# Side-chain requirements of a minibinder against a DUF1844 protein

The target is a DUF1844 domain-containing protein from Myxococcota: MAEQSVALGPVDFSTHVLSLASTALIAIGKMPAPDGEPHPVDLETGRHLIDVLGMLEVKTKGNLDEAESKLLGSLIYDLRVAFVDAQKTHGAT

The starting design is a 90-residue minibinder: SSREALYRRTAKNVVSLAKGIASSKMSPASKQVLLNIAEHYIELMKDDLKILKELLEEVKKVKEKYGENPLVNKLIKVVEKAIEEAEKAQ

Co-folded model of the target and the binder:
Amino acid sequence: MAEQSVALGPVDFSTHVLSLASTALIAIGKMPAPDGEPHPVDLETGRHLIDVLGMLEVKTKGNLDEAESKLLGSLIYDLRVAFVDAQKTHGAT
Amino acid sequence: SSREALYRRTAKNVVSLAKGIASSKMSPASKQVLLNIAEHYIELMKDDLKILKELLEEVKKVKEKYGENPLVNKLIKVVEKAIEEAEKAQ
Repeated sequence: MAEQSVALGPVDFSTHVLSLASTALIAIGKMPAPDGEPHPVDLETGRHLIDVLGMLEVKTKGNLDEAESKLLGSLIYDLRVAFVDAQKTHGAT
Repeated sequence: SSREALYRRTAKNVVSLAKGIASSKMSPASKQVLLNIAEHYIELMKDDLKILKELLEEVKKVKEKYGENPLVNKLIKVVEKAIEEAEKAQ
């Protein structure tokens, strides 16, 4: 019996928040896109994605295992540090 | 397969993070963030020895292209440790 594998790979919380964090880093000019395409810096999009992660932290409080909670908290903190640094590099937007 | 596609995309993300770490325009704090995120990505694909070995070769190319960087060297050691652990599991 053959398995149908047309769907995206497995979804879990850690993979999802890491994808959002990477997208935010690309938006604020801290990480090149994996496909090598140019991405203009967009601080507003980066701020929005970081705010989305903050909203997820609030909405998931008490429902994450220890590893998930630690990952999300560390990502939010680190992304905010990176965002402030990006503002110095690319202007106060 | 969908798992293979996920791991290939994950490995490309690690290479992109390594390139970001290697850039001299970024503060040490930002480079540490990229390293932290890369370590999480490596954990996601820790059961695929072939992809980890291919990843190691790509990160070494980043080191060769951009020069010595302590955080890129640390990332290489993280990948090497993941390879060792995957080899023990065989």

The site combines a helical face of the target, including Leu18, Ser22, Leu25, Leu71, Leu75 and Asp78, with a loop bearing Lys30, Met31 and Pro32. Binder helix 2 lies along the face, while helix 1 meets the loop. All structures and binding changes are computational predictions, not laboratory measurements. Each mutant is built on and compared with the baseline, the best design so far. Residues belong to the binder unless assigned to the target.

## Helix 1 and the middle of helix 2

The p.Leu6Tyr, p.Leu17Phe, p.Gly20Ser mutant is set against the starting design, and its predicted binding is inferior. Originally, Leu6 rests on target Pro10 and Leu17 on target Met31, while Gly20 grazes target Lys30 and Pro32. Every replacement is larger, so crowding is plausible, but the mutant cannot be placed reliably enough to tell.

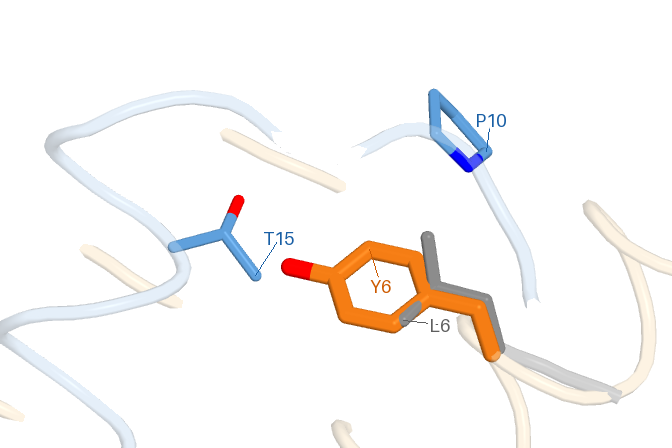
The p.Leu6Tyr mutation overlaid on the earlier pose, with the old side chain gray, the new one orange and target Pro10 and Thr15 blue. In every panel, a dashed line is a polar contact in that particular model; some don't hold up in repeat predictions, and the text doesn't count them.

With p.Lys12Val, p.Val33Arg and p.Tyr41Val, predicted affinity goes down. In the baseline, Lys12 skims target Pro34, Val33 meets target Asp78, and Tyr41 hydrogen-bonds to target Ser22 and the Leu18 backbone. A valine side chain cannot form those bonds, which may contribute, although the mutant's binding geometry is uncertain.

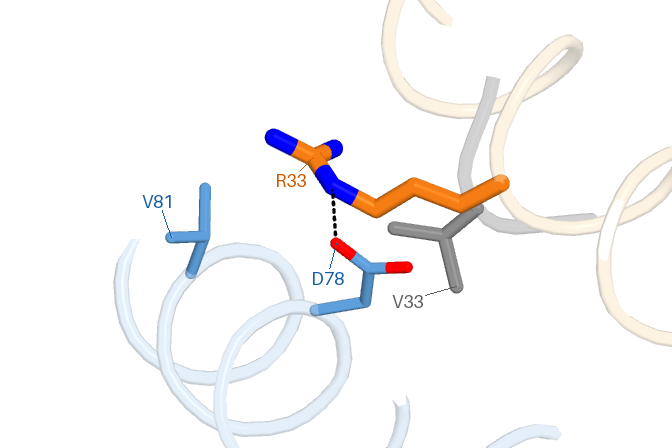
The p.Val33Arg mutation beside target Asp78 and Val81.

After p.Ser27Asp and p.Ile37Val, the binder is predicted to hold the target more tightly, and both mutations enter the baseline. Asp27 lies against target Asp85, which serine only brushed, despite their like charges. Val37 largely withdraws from target Leu25 and Leu75. Neither change obviously explains the gain. A subtle reseating might: Ser30 gains a hydrogen bond to target Lys30, Tyr41 settles against target Ser22, and Ser16 exchanges target Met31 for Pro34.

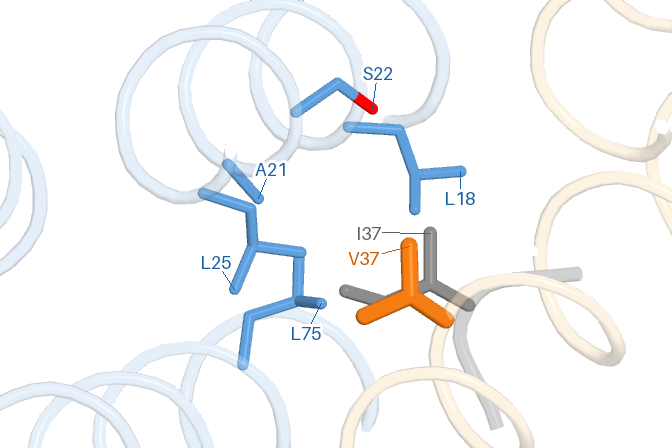
The p.Ile37Val mutation among target Leu18, Ser22, Leu25 and Leu75.

## The surface around target Leu18

The p.Asn13Tyr, p.His40Gly mutant is modelled as a worse binder than the baseline. Tyr13 presses on target Ser22 and Pro34, which asparagine scarcely reached. Gly40, however, gives up histidine's packing against target Leu18 and Leu71, and Val33 loses target Val81. Lost packing and glycine's poor helix propensity may outweigh the added contacts.

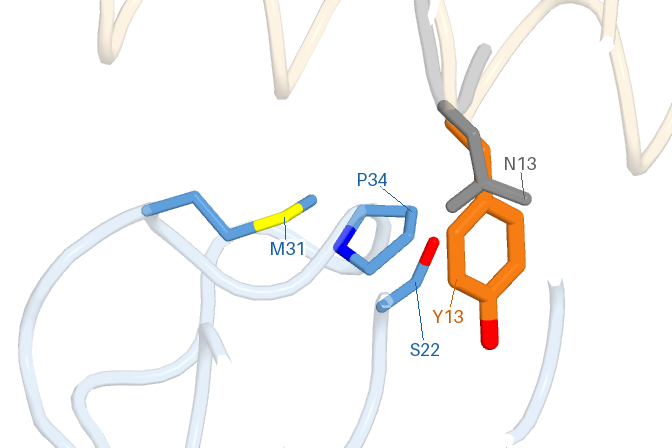
The p.Asn13Tyr mutation near target Ser22, Met31 and Pro34.

For the p.Asp27Thr, p.His40Phe, p.Lys74Glu mutant, computed binding strength shrinks sharply. In the baseline, Asp27 meets target Asp85 and His40 meets target Leu18 and Leu71, while Lys74, on helix 4, has no consistent target partner. No dependable complex emerges, so contacts cannot identify the cause.

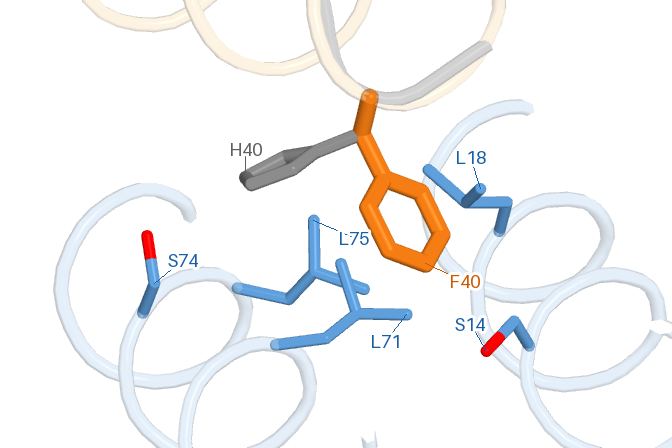
The p.His40Phe mutation overlaid on the earlier pose, with target Leu18, Leu71 and Leu75.

Set against the baseline, the p.Leu44Ser mutant shows far inferior predicted binding. Leu44 covers target Ser14, Thr15 and Leu18, whereas the serine mutant has no well-defined placement. This isolated change suggests that the patch needs nonpolar bulk that a small hydroxyl side chain cannot supply.

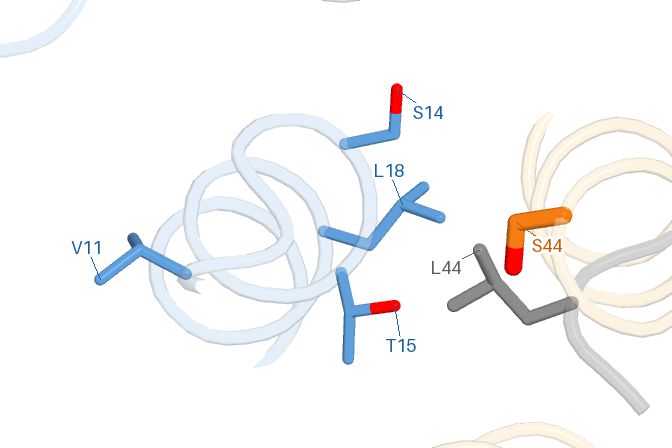
The p.Leu44Ser mutation facing target Ser14, Thr15 and Leu18.

With p.Tyr41Thr, predicted affinity falls steeply. Tyrosine lies against target Leu18 and Ser22, hydrogen-bonding to the backbone of the former and to the latter. Threonine retains only a glancing contact with that leucine, and Val33 again loses target Val81. Threonine also carries a hydroxyl, but apparently lacks the reach and surface of the ring.

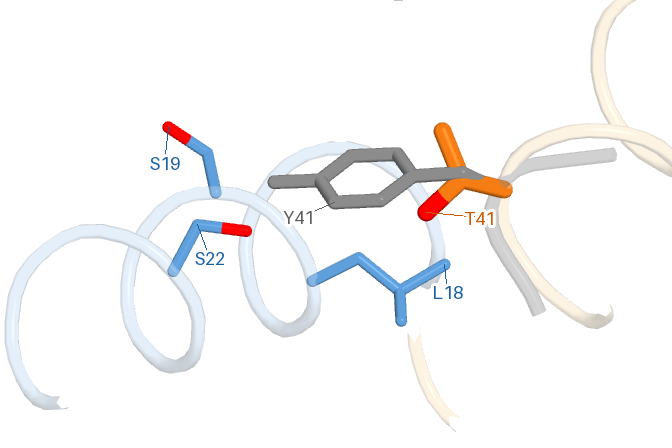
The p.Tyr41Thr mutation beside target Leu18, Ser19 and Ser22.

## The loops and the target's acidic patch

After p.Ser16Asp, p.Asp27Gln and p.His40Gln, the binder is expected to hold the target much more loosely. Baseline Ser16 hydrogen-bonds to the backbone of target Pro32 and touches target Pro34. Ionized aspartate cannot donate that bond, which offers one explanation. However, the contacts of Asp27 and His40 are also at stake, and the mutant's arrangement remains unresolved.

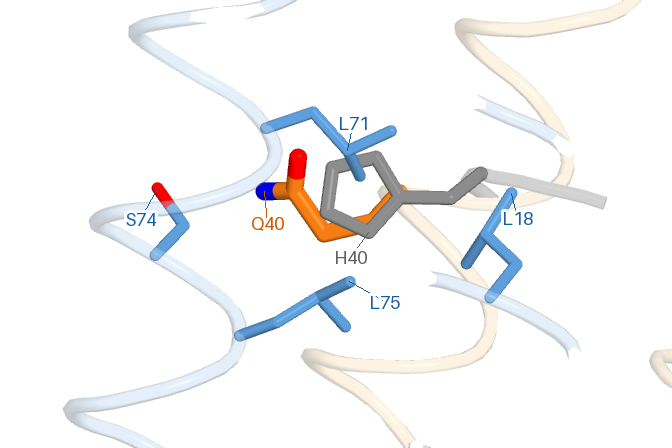
The p.His40Gln mutation near target Leu18, Leu71 and Leu75.

The p.Val33Arg mutant is predicted to be a far worse binder than the baseline. Valine nestles against target Asp78 and Val81; arginine yields no reliable docking geometry. Although a neighbouring aspartate might seem to invite a positive charge, the space probably suits a compact side chain better.

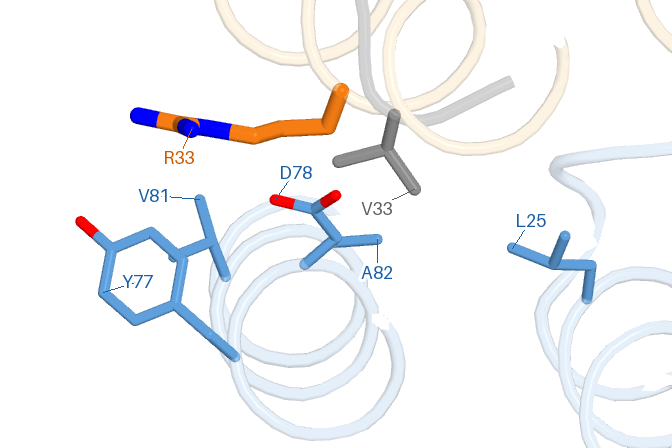
The p.Val33Arg mutation among target Leu25, Asp78, Val81 and Ala82.

For p.Met26Gly, computed binding strength grows substantially, and this mutant becomes the baseline. Methionine, in the loop before helix 2, leans on target Lys30, while glycine only skirts target Lys30 and Asp85. Added contact therefore does not explain the improvement. Glycine may relieve crowding or allow a more favourable loop conformation.

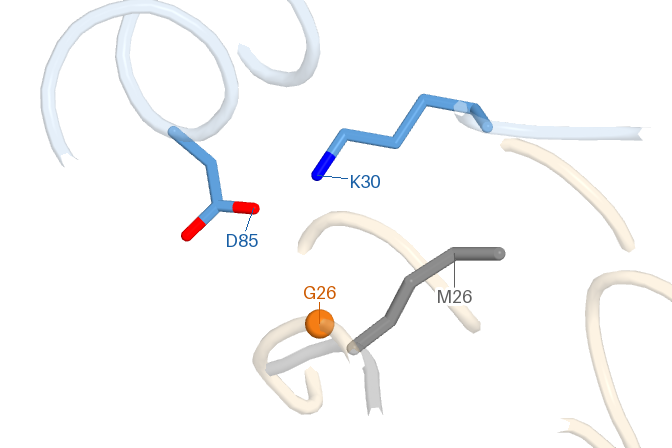
The p.Met26Gly mutation near target Lys30 and Asp85.

When the p.Leu17Tyr, p.Val33Arg, p.Tyr41Gln mutant is compared with this baseline, its predicted binding is far inferior. It alters the partners of target Met31, of target Asp78 and Val81, and of target Leu18 and Ser22, respectively, and gives no trustworthy complex. Arg33 might suffice, given its earlier effect alone, and losing the Tyr41 ring probably adds to the cost.

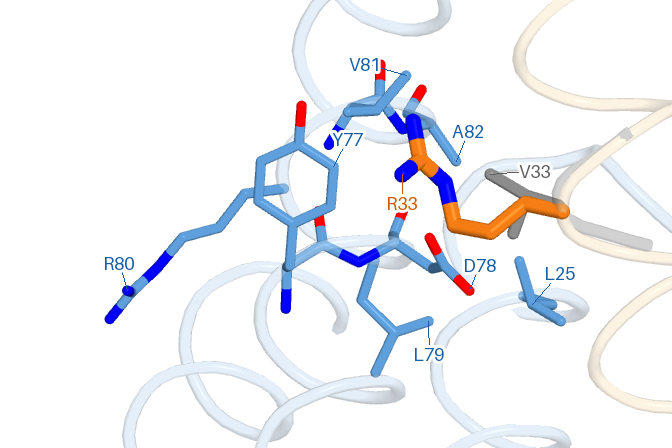
The p.Val33Arg mutation overlaid on the earlier pose, with target Asp78, Val81 and Ala82.

## Helix 1 and the adjoining loop

With p.Ser2Ala, p.Thr10His and p.Lys25Pro, predicted affinity goes up, and all three are carried forward. None of the old residues engages the target consistently. Now Ala2 meets target Leu8, His10 meets target Thr15 as Leu6 leaves it, and Pro25 touches target Thr89 while its backbone hydrogen-bonds to target Lys30. Hydrogen bonds also appear between Ser24 and the target Lys30 backbone, and between the Asp27 backbone and target Asp85. Proline may organize the loop, but no mutation can be credited separately.

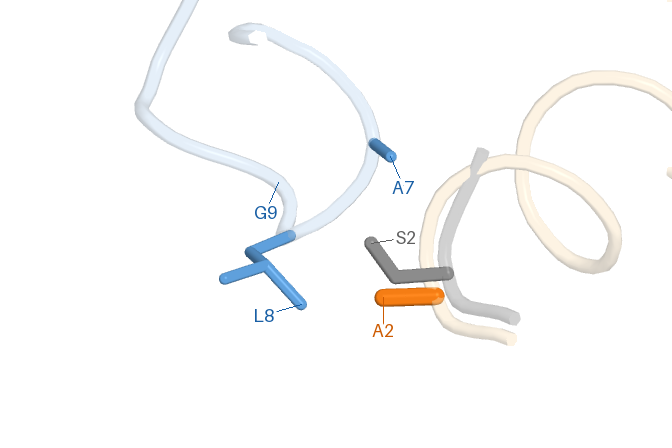
The p.Ser2Ala mutation beside target Ala7, Leu8 and Gly9.

After p.Lys12Met and p.Leu17Met, the binder is predicted to hold on about as tightly as the baseline, which is retained. Met12 engages target Pro34 more fully than lysine did, and Met17 preserves the contact with target Met31, now joined by Leu34. Ser24 and Pro25 lose their hydrogen bonds to target Lys30, so gains and losses may cancel.

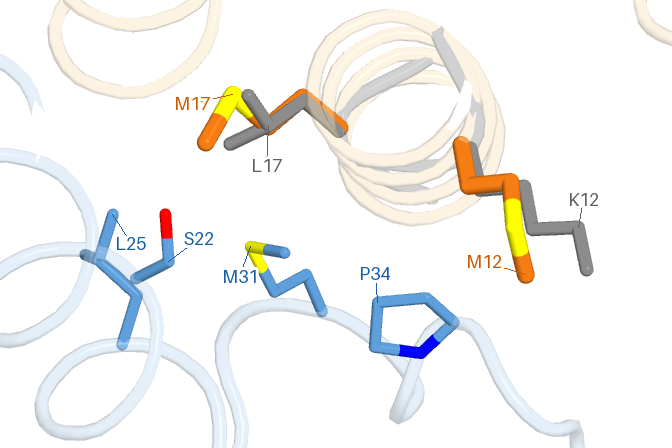
The p.Leu17Met and p.Lys12Met mutations with target Ser22, Leu25, Met31 and Pro34.

## Along helix 2 and the interface edges

The p.Asn13Ile, p.Val33Tyr mutant is modelled as a worse binder than the baseline. Ile13 rests on target Pro34. Tyr33 keeps valine's partners, target Asp78, Val81 and Ala82, and adds target Lys30 and a hydrogen bond to target Asp85. Lys31 forms a salt bridge with that aspartate but approaches the like-charged target Lys30. Meanwhile, His10, Ser16 and Ser24 lose interactions, suggesting that the added bulk disturbs the fit elsewhere.

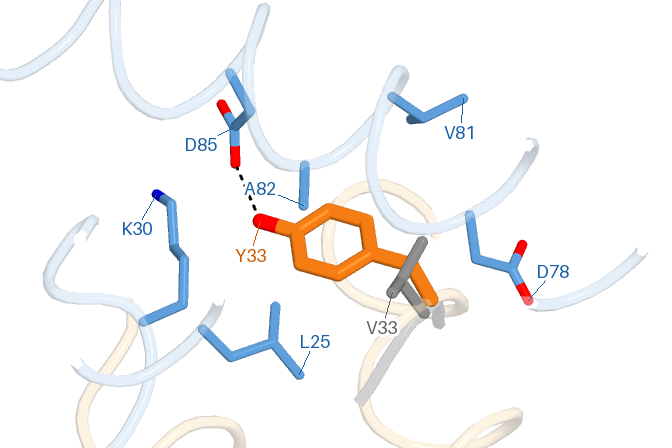
The p.Val33Tyr mutation among target Lys30, Asp78, Val81, Ala82 and Asp85.

For p.Asp47Glu, computed binding strength persists, and the baseline stands. Neither acid makes sustained target contact from this loop position, consistent with the extra methylene mattering little.

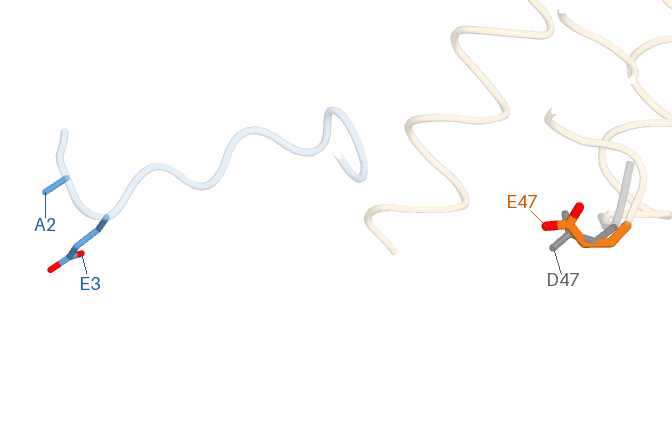
The p.Asp47Glu mutation shown with target Ala2 and Glu3.

The p.Ala2Pro, p.His40Arg mutant is set against the baseline, and its predicted binding is essentially indistinguishable, so neither mutation is kept. Pro2 loses alanine's contact with target Leu8, while Arg40 lies against target Leu18 and Leu71 as histidine did. Arginine's aliphatic stem may substitute for the ring, although opposing effects of the two mutations cannot be excluded.

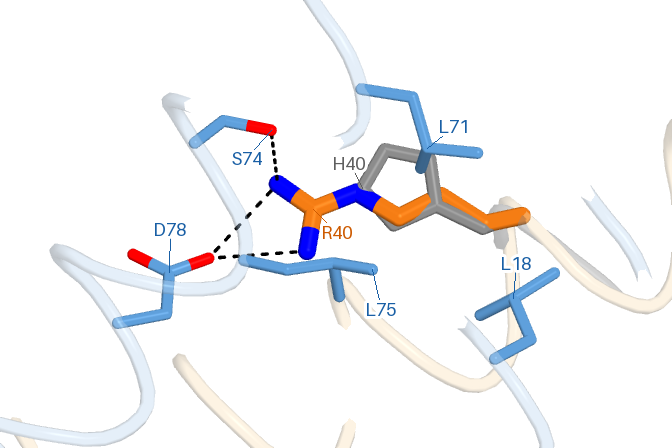
The p.His40Arg mutation near target Leu18, Leu71, Leu75 and Asp78.

## The interface as a whole

The best design combines p.Ser2Ala, p.Thr10His, p.Lys25Pro, p.Met26Gly, p.Ser27Asp and p.Ile37Val, and is predicted to bind far better than the start, through a confidently modelled interface.

Its sequence is: SAREALYRRHAKNVVSLAKGIASSPGDPASKQVLLNVAEHYIELMKDDLKILKELLEEVKKVKEKYGENPLVNKLIKVVEKAIEEAEKAQ

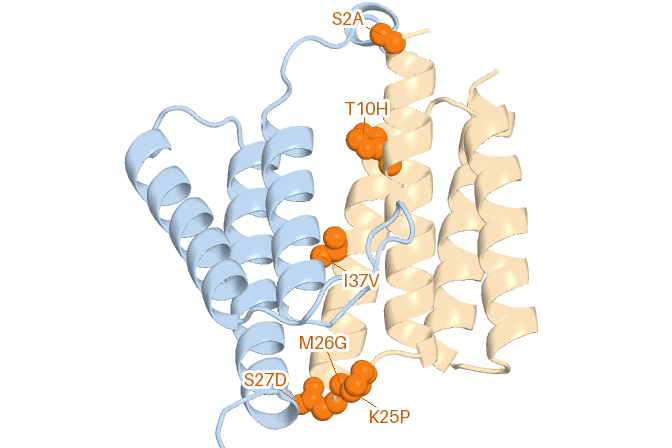
The final complex, with the target pale blue, the binder pale orange and side chains that differ from the start as orange spheres.

The predictions favour an interface carried by helix 2: compact, nonpolar Val33 against target Asp78, Val81 and Ala82; aromatic, hydrogen-bonding Tyr41 at target Leu18 and Ser22; and hydrophobic Leu44 on target Leu18. Position 40 appears to accept histidine or arginine, while glycine, phenylalanine and glutamine occur only in unfavourable combinations.

In the loop facing target Lys30 and Asp85, the predictions strongly favour glycine over methionine at position 26. Pro25 and Asp27, like Ala2, His10 and Val37, are supported only in combination. On helix 1, Ser16 and Leu17 supply a hydrogen bond and nonpolar contact to the target loop, though neither is tested alone. The predictions argue against arginine at 33, and possibly other bulky residues there, against small polar side chains at 41 or 44, and against assuming that more contacts make a better design.